Client: The target is a surface-adhesin E family protein from Pseudomonas.
Target sequence: MSTKGAIRTDAGRYEVWFKIDSPLPPICRGNAFARSPADSVICESEKRSKTESSLSYYEINCARGTSRITQSIDYNFEGEVITQSDNESAKWTRPYPDSIGEGLNRLFCEKRD
Starting antibody, heavy and light variable domains: VH: QVQLQESGPGLVKPSQTLSLTCTVSAYSIRLFAYWNWIRQHPGKGLEWIGYIDNFGGINYNPSLKSRVTISRDTSKNQFSLKLSSVTAADTAVYYCARIIPNAPDNSWGQGTTLTVSS VL: DIQMTQSPSSLSASVGDRVTITCRASQNIRRYLAWYQQKPGKVPKPLIYSASNLESGVPSRFSGSGSGTDFTLTISSLQPEDVATYFCHQSRGNPWTFGAGTKLELK

Computed backbone of the complex, before any changes:
């Protein structure tokens, strides 16, 4: 997982892309030749229904300790888009402890500028 | 809906640098997408030139890499192509395109014709 | 580089015929494959995304299939307005690449 393309839009305001990659579903891990036909069907179904890559555009307000996601896109293990949202009016919230939002707020708001 | 419009000179002389700009409306170029330049020579197929992505990451067609520069200006919601040392072989229709892999409704500009002539 | 081999390079068919165009990738591109239709003097029009999904407004006589390396565009019953050049495009790996195109004409 990584951050990319961060910009400061105002004093204490940041915008950044955050990417999460996920491993194969548990049923798909290991040797495909050892997998039963039933498990192979389940594996292929989960490859289409579960997220391989998730990208979120975070906006960060250091003065308030808040952040929001205004765009996201999720790809499954076949490369299909399974979720896409674009909400420029998304609600600003205080991130939960140990969340991605908290980590991003700490990363950007503990720096000068 | 997102709209893309190419602008540029139409005619350049050999050895000059071609400079094209794509103006994007109804969608911020900082949001998720790949911002592409693609060209089509007369009577030929499509040639991918390169993109700048929403992270600011750039990838070029290796065949053009030594002569091409793609950049963006997020304050103007524009991205640009420079192609140096042009020859008659660079005569083509140039397109800009917003592409999200495997998503519907990818958008192309109308294209702008570049002619390289003495 | 991922090469996209498109066949045939041209074909002629009659109204009502089933038309099949193929595209083969030199490497596994999963479902990162799109089909475009281009009429003379026009910009390429998105037709199919993610190998098999029709773009909005595309007639149901068009279909796409395949995953991995072998992909097919099918027109179940050719209409006169389907005369065009068809391109496949992969977006799995850089550089992104197009097939050379298939020119479809009426007999």
């Amino acid at each position: 997982m990584s951050t990319k393309g961060a910009i400061r839009t105002d004093a204490g305001r940041y915008e950044v892309w955050f990417k999460i990659d996920s491993p194969l579903p548990p049923i798909c891990r290991g040797n495909a030749f050892a997998r039963s036909p039933a498990d192979s069907v389940i594996c292929e179904s989960e490859k289409r229904s579960k997220t391989e890559s998730s990208l979120s555009y975070y906006e960060i307000n250091c003065a308030r300790g808040t952040s929001r996601i205004t765009q996201s896109i999720d790809y499954n293990f076949e490369g299909e888009v399974i979720t896409q949202s674009d909400n420029e009016s998304a609600k600003w919230t205080r991130p939960y402890p140990d969340s991605i939002g908290e980590g991003l707020n700490r990363l950007f708001c503990e720096k000068r500028d | 809906q997102v709209q893309l419009q190419e602008s540029g000179p139409g005619l350049v002389k050999p050895s000059q640098t071609l400079s094209l700009t794509c103006t994007v409306s109804a969608y911020s170029i900082r949001l998720f997408a790949y911002w592409n330049w693609i060209r089509q020579h007369p009577g030929k197929g499509l040639e991918w030139i390169g993109y700048i992505d929403n992270f600011g990451g750039i990838n070029y067609n290796p065949s053009l890499k030594s002569r091409v520069t793609i950049s963006r200006d997020t304050s103007k919601n524009q991205f640009s192509l420079k192609l140096s040392s042009v020859t008659a072989a660079d005569t083509a229709v140039y397109y800009c395109a917003r592409i999200i892999p495997n998503a519907p409704d990818n958008s192309w500009g109308q294209g702008t014709t570049l002619t390289v002539s003495s | 580089d991922i090469q996209m081999t498109q066949s045939p390079s041209s074909l002629s068919a009659s109204v009502g015929d089933r038309v099949t165009i193929t595209c083969r990738a030199s490497q596994n591109i999963r479902r990162y494959l799109a089909w475009y239709q281009q009429k003379p003097g026009k910009v390429p029009k998105p037709l199919i995304y993610s190998a098999s999904n029709l773009e909005s407004g595309v007639p149901s006589r068009f279909s796409g299939s395949g995953s991995g390396t072998d992909f097919t565009l099918t027109i179940s019953s050719l209409q006169p307005e389907d005369v065009a050049t068809y391109f496949c495009h992969q977006s799995r790996g850089n550089p992104w690449t197009f097939g050379a195109g298939t020119k479809l004409e009426l007999k």
Structures and outcomes alike are computed, not measured: each effect comes from comparing how well a structure prediction model rates the interfaces.

Client: Take heavy-chain F55W in CDR-H2 with light-chain R31N in CDR-L1, counting residues sequentially along each chain. Does this candidate outperform the working design at binding?

Consultant: No, it underperforms by a wide margin, as predicted. In the working design, heavy-chain F55 packs against target K4, W17 and L55, while light-chain R31 forms a salt bridge with target E80. The candidate yields no trustworthy pose, so its new contacts can't be read. One plausible factor is that asparagine lacks the positive charge that pairs with E80. The starting antibody remains the working design.

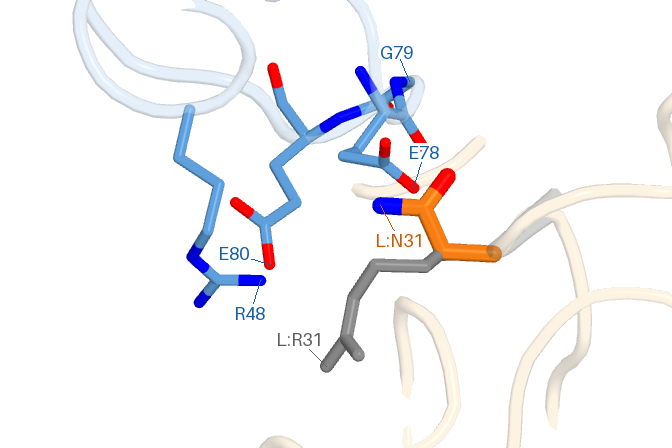
Light-chain R31N, with the old side chain in gray and the new one in orange, laid onto the earlier pose beside target R48, E78, G79 and E80 in blue. Dashes in these pictures mark polar contacts in a single prediction; a bond that most other predictions lack is treated as absent in the text.

Client: Next, three neighbors in CDR-H1: heavy-chain R30Y, L31R and F32M. Do they improve, impair or maintain binding?

Consultant: They likely impair it, and heavily. Before the swaps, R30 packs on target I7 and its backbone hydrogen-bonds to W17. L31 lies against target Y57 and Q71, and F32 sits among W17, L55, I73 and Y75. The model can't place the altered loop with confidence, so the contacts don't show which swap does the damage. The working design is unchanged.

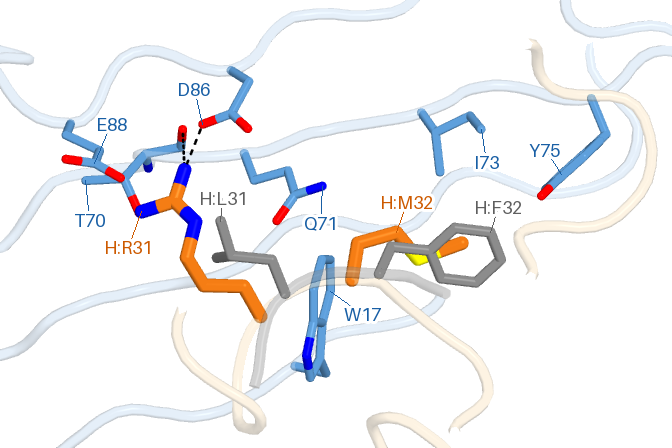
Heavy-chain F32M and L31R near target W17, T70, Q71, I73, Y75, D86 and E88.

Client: What is the net effect of heavy-chain Y27R and F55I together with light-chain R31D?

Consultant: A large net loss in predicted binding. Y27, in CDR-H1, hydrogen-bonds to target Q71; F55 covers K4, W17 and L55; light-chain R31 pairs with E80. Again the prediction settles on no reliable arrangement. Aspartate probably hurts at light-chain 31, since it would put a negative charge where a positive one meets E80, but the three swaps can't be separated. Nothing is carried forward.

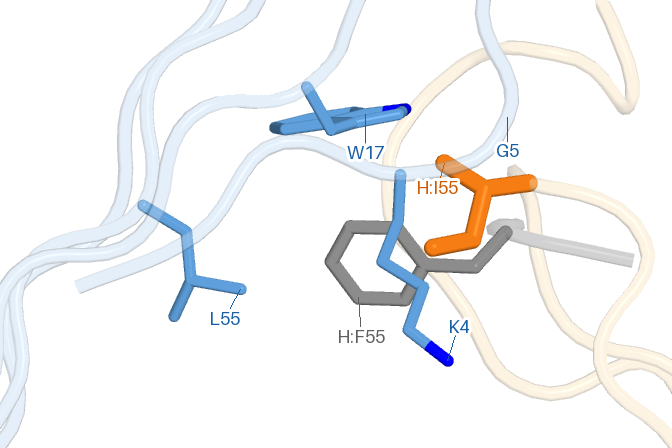
Heavy-chain F55I laid onto the earlier pose, with target K4, G5, W17 and L55.

Client: Is the effect on affinity positive, negative or null for heavy-chain P104R in CDR-H3 plus light-chain N53R in CDR-L2?

Consultant: Negative, and strongly so in the prediction. Neither original residue has a steady contact with the target, so no known interaction is being removed. The candidate has no dependable pose either, which leaves the loss unexplained. The working design stays put.

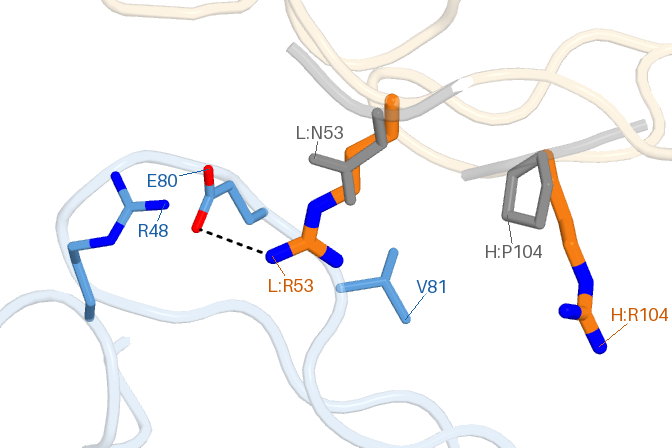
Light-chain N53R and heavy-chain P104R, with target R48, E80 and V81.

Client: Do heavy-chain F55Y and I100T with light-chain R30K represent an improvement?

Consultant: No, a marked regression, by the model's estimate. Heavy-chain I100, in CDR-H3, has only marginal contact with target I73, Y75 and Q84. Light-chain R30, in CDR-L1, forms a salt bridge with E52 and reaches the backbone of F77. The modelled complex becomes too uncertain to show what replaces these contacts. F55Y may contribute by bringing a polar hydroxyl to the largely nonpolar surface at W17 and L55. All three swaps are dropped.

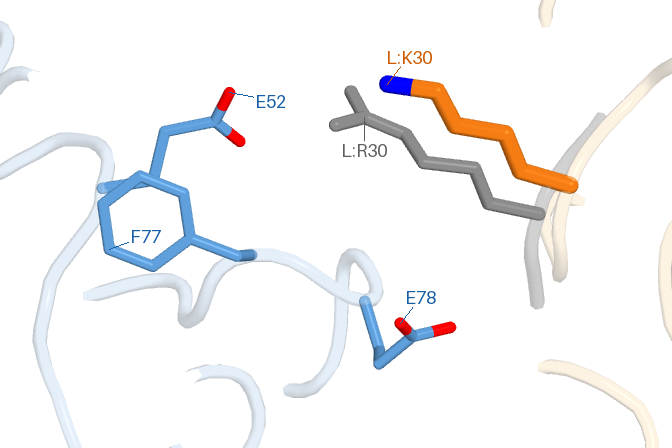
Light-chain R30K laid onto the earlier pose, with target E52, F77 and E78.

Client: Does a candidate with heavy-chain Y27F and F32I, both in CDR-H1, outperform the working design?

Consultant: No, it is predicted to underperform badly. Y27 hydrogen-bonds to target Q71, and phenylalanine, lacking the hydroxyl, can't replace that bond through its side chain. That may be part of the loss. F32I also trades an aromatic ring for a smaller branched side chain beside W17 and I73, and no credible pose emerges to weigh the two. The working design holds.

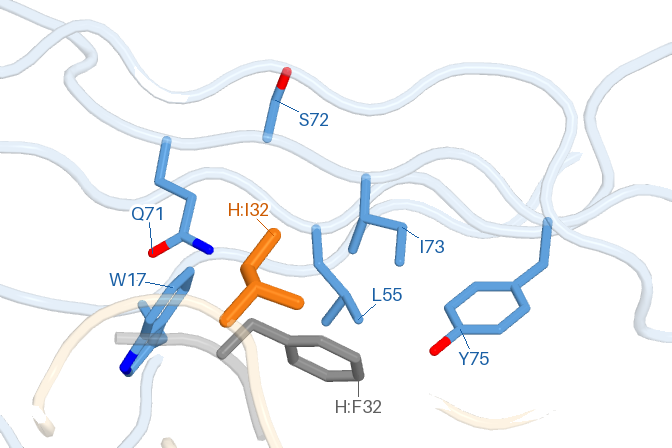
Heavy-chain F32I near target W17, L55, Q71, S72, I73 and Y75.

Client: Keep heavy-chain Y27F, but pair it with light-chain R30Q. Is binding improved, impaired or maintained?

Consultant: Likely impaired, again by a large amount. Y27F removes the same hydroxyl facing target Q71, while R30Q removes the positive charge that pairs with E52. Either could matter, but the interface isn't confidently modelled and the pair can't be split. Neither swap is kept.

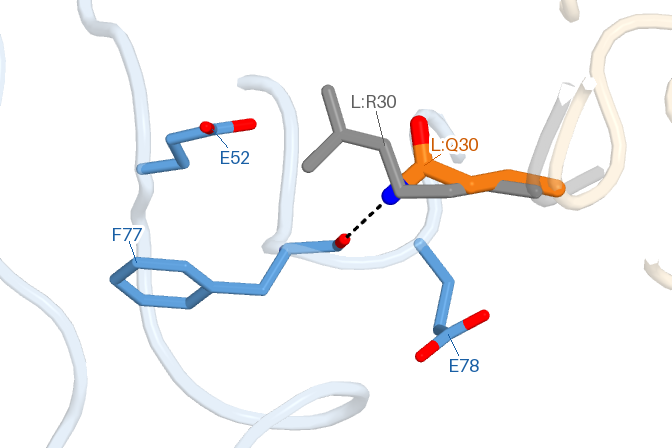
Light-chain R30Q near target E52, F77 and E78.

Client: What is the net effect of heavy-chain L31R, N54M and P104R?

Consultant: A net gain in predicted binding. R31 now forms a salt bridge with target D86 and hydrogen-bonds to the backbone of T70, where leucine only packed on Y57 and Q71. That added charge pairing is a reasonable explanation, though the three swaps arrive together. M54, in CDR-H2, still packs on W17, as asparagine did, and R104 has no steady contact. L31R and P104R each appear in an earlier losing candidate, so their partners matter. All three swaps enter the working design.

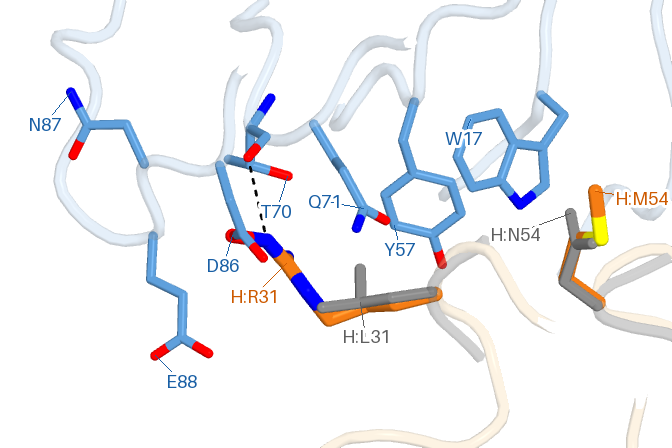
Heavy-chain L31R and N54M near target W17, Y57, T70, Q71, D86, N87 and E88.

Client: On that new base, is the effect of heavy-chain F32M with light-chain Y32K positive, negative or null?

Consultant: Positive, according to the prediction. M32 keeps its packing on target W17 and I73 and its backbone hydrogen bond to Q71; it loses Y75 but adds contact with Q71 and S72. Light-chain K32, in CDR-L1, still packs on G79. A flexible, nonpolar methionine plausibly suits this mixed surface, though K32 may share the credit. Both swaps are carried forward.

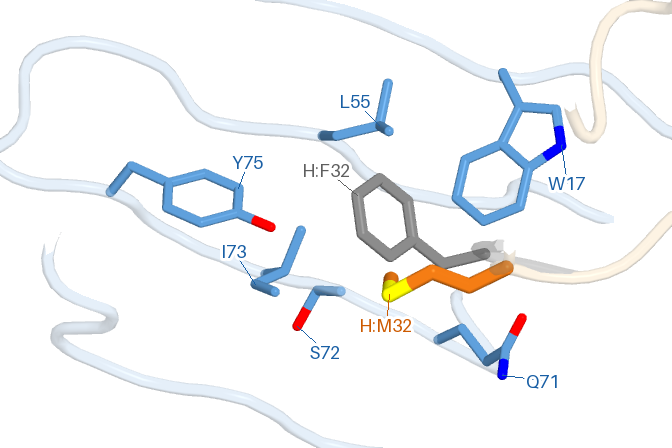
Heavy-chain F32M near target W17, L55, Q71, S72, I73 and Y75.

Client: Do heavy-chain F55L and A103G with light-chain R30G represent an improvement in binding?

Consultant: Yes, a predicted improvement. L55 packs on the same target residues as F55 did: K4, W17 and L55. G103, in CDR-H3, makes only marginal contact, much like the alanine before it. G30 gives up the salt bridge with E52, so that bond seems dispensable here. Leucine probably works at 55 because it remains nonpolar, but the source of the gain isn't isolated. All three swaps join the working design.

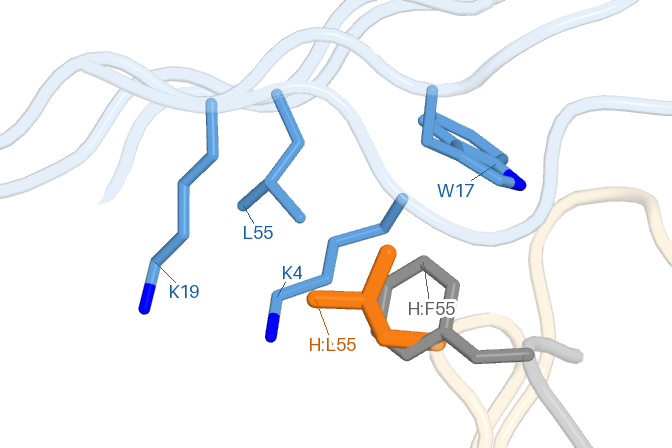
Heavy-chain F55L near target K4, W17, K19 and L55.

Client: Now heavy-chain R31K and M32R. Does this candidate outperform the working design?

Consultant: No, it is predicted to underperform by a wide margin, despite some attractive new contacts. K31 keeps the salt bridge with target E59 and adds one with E88; R32 gains one with D86. Meanwhile, P101 loses its backbone hydrogen bond to Y75, and N102 loses its bond to the backbone of V81. A likely cost is placing a charged side chain against W17 and I73, where methionine is neutral. The working design retains R31 and M32.

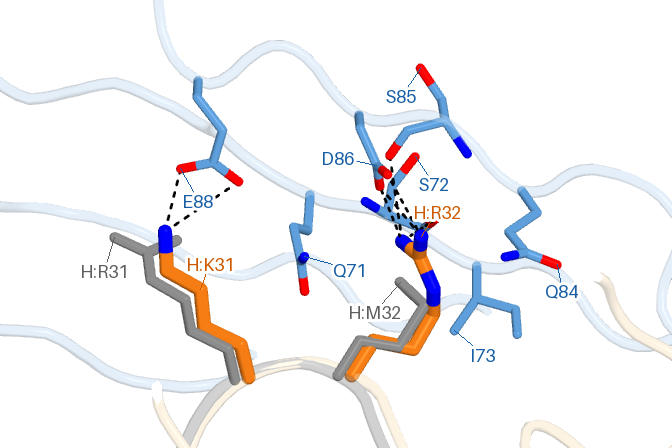
Heavy-chain M32R and R31K near target Q71, S72, I73, Q84, S85, D86 and E88.

Client: Would heavy-chain M54R in CDR-H2 and R98Y in CDR-H3 improve, impair or maintain binding?

Consultant: Likely impair it, severely. R54 still packs on target W17, and Y98 gains hydrogen bonds to Q71 and D86, where R98 made only slight contact. But the whole pose shifts, and the bonds from Y27 to Q71, R30 to W17 and R31 to T70 disappear. The new bonds may simply not repay those losses. Neither swap is adopted.

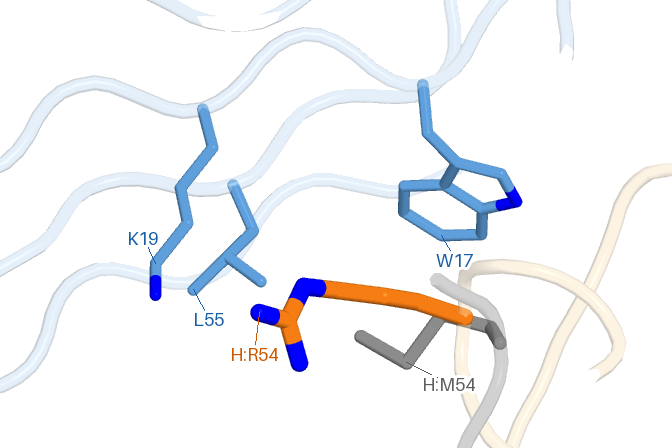
Heavy-chain M54R near target W17, K19 and L55.

Client: What is the net effect of heavy-chain N102G and G103P, both in CDR-H3, with light-chain G30D?

Consultant: A large net loss in predicted binding. N102 packs on target E80 and V81 and its side chain hydrogen-bonds to V81's backbone; G102 has only a backbone bond to Q84. Light-chain D30 sits near E80, and those like charges should repel. Light-chain R92 gains a salt bridge with E80, but the total still falls. The working design is kept, with the three contributions unresolved.

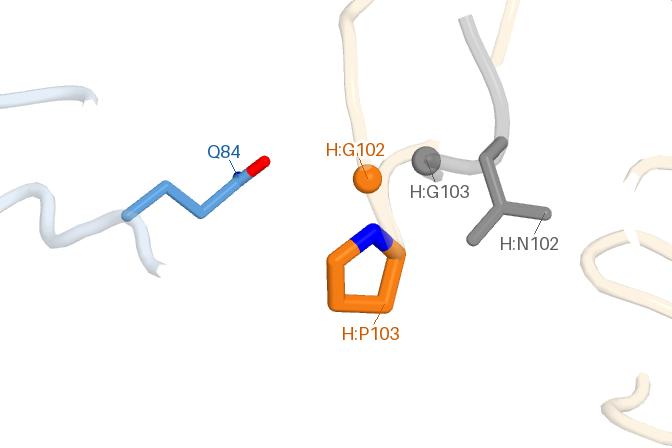
Heavy-chain N102G and G103P near target Q84, with the old binder laid onto the new pose.

Client: Is the effect positive, negative or null for heavy-chain L55F with light-chain G30R and K32Y?

Consultant: Negative, and strongly so as modelled. F55 touches the same target residues as L55, and R30 forms a salt bridge with E52. Y32 still packs on G79 but loses the hydrogen bond that K32's side chain makes to E78's backbone. That lost bond may contribute, yet the contacts don't account for so large a drop. L55, G30 and K32 stay.

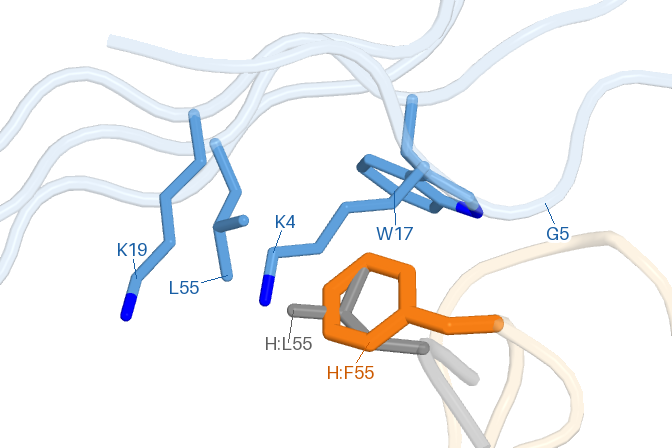
Heavy-chain L55F near target K4, G5, W17, K19 and L55.

Client: Do heavy-chain R30H and L55R represent an improvement?

Consultant: No, a regression, plain in the prediction though milder than most of the losses so far. H30 keeps the backbone bond to target W17 and adds hydrogen bonds to E15 and Y57. R55 gains one to S2, but its positive charge lies close to K19. That repulsion is a likely cost, although R30H isn't tested separately. The working design doesn't change.

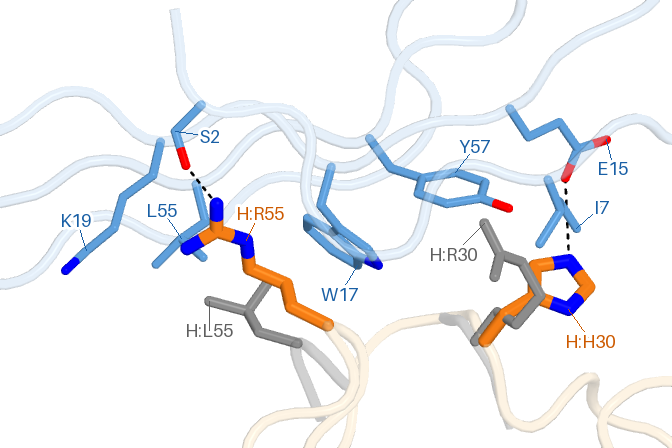
Heavy-chain R30H and L55R near target S2, I7, E15, W17, K19, L55 and Y57.

Client: Does heavy-chain M54T with light-chain K32W outperform the working design?

Consultant: No, it is predicted to underperform by a wide margin. M54 packs on target W17, and K32 bonds to E78's backbone while packing on G79. The model gives no convincing pose for the replacements. Tryptophan lacks lysine's positive charge beside the acidic E78 and E80, which may hurt, but M54T could be equally responsible. Both swaps are rejected.

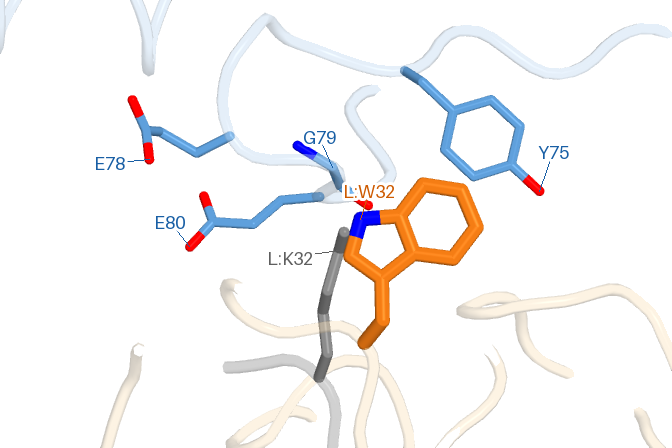
Light-chain K32W near target Y75, E78, G79 and E80.

Client: Which design is the overall best, then?

Consultant: The one carrying heavy-chain L31R, F32M, N54M, F55L, A103G and P104R, with light-chain R30G and Y32K. Its predicted gain over the starting antibody is large.
Final design, heavy and light variable domains: VH: QVQLQESGPGLVKPSQTLSLTCTVSAYSIRRMAYWNWIRQHPGKGLEWIGYIDMLGGINYNPSLKSRVTISRDTSKNQFSLKLSSVTAADTAVYYCARIIPNGRDNSWGQGTTLTVSS VL: DIQMTQSPSSLSASVGDRVTITCRASQNIGRKLAWYQQKPGKVPKPLIYSASNLESGVPSRFSGSGSGTDFTLTISSLQPEDVATYFCHQSRGNPWTFGAGTKLELK

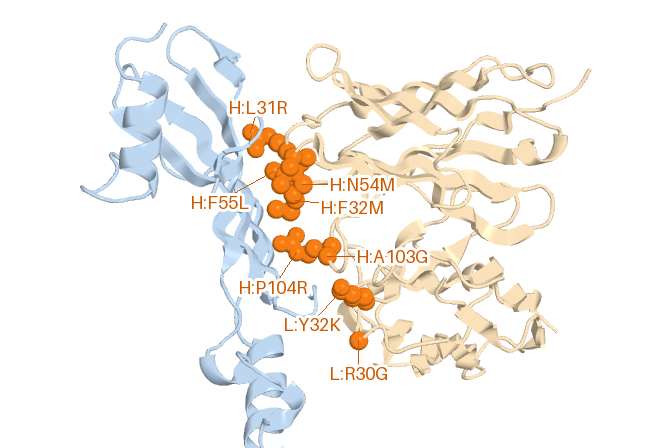
The whole final complex, with the target in pale blue, the binder in pale orange and the side chains that differ from the start as orange spheres.

Client: What does this target want from a binder?

Consultant: The predictions favor a nonpolar center with polar and charged contacts around it. On the heavy chain, 32, 54 and 55 cover the surface around W17, I73 and L55. Methionine, methionine and leucine serve there in the best design, while arginine appears in a losing candidate at each position. Being nonpolar isn't sufficient, since isoleucine at 32 or 55 and tryptophan at 55 also sit in losing combinations.

Around that center, heavy-chain Y27 should keep its hydroxyl for Q71, and R31 suits the acidic and polar stretch at E59 and T70. N102 offers a side-chain bond to V81's backbone, and R104 bonds to Q84 in the final model. On the light chain, R31 and K32 fit the E78 to E80 loop, while position 30 tolerates glycine.

What to avoid is acidic side chains facing E80 and extra positive charge beside K19. Most of these lessons come from swaps made together, so they are leads to test one at a time, and a new salt bridge alone is no assurance of better predicted binding.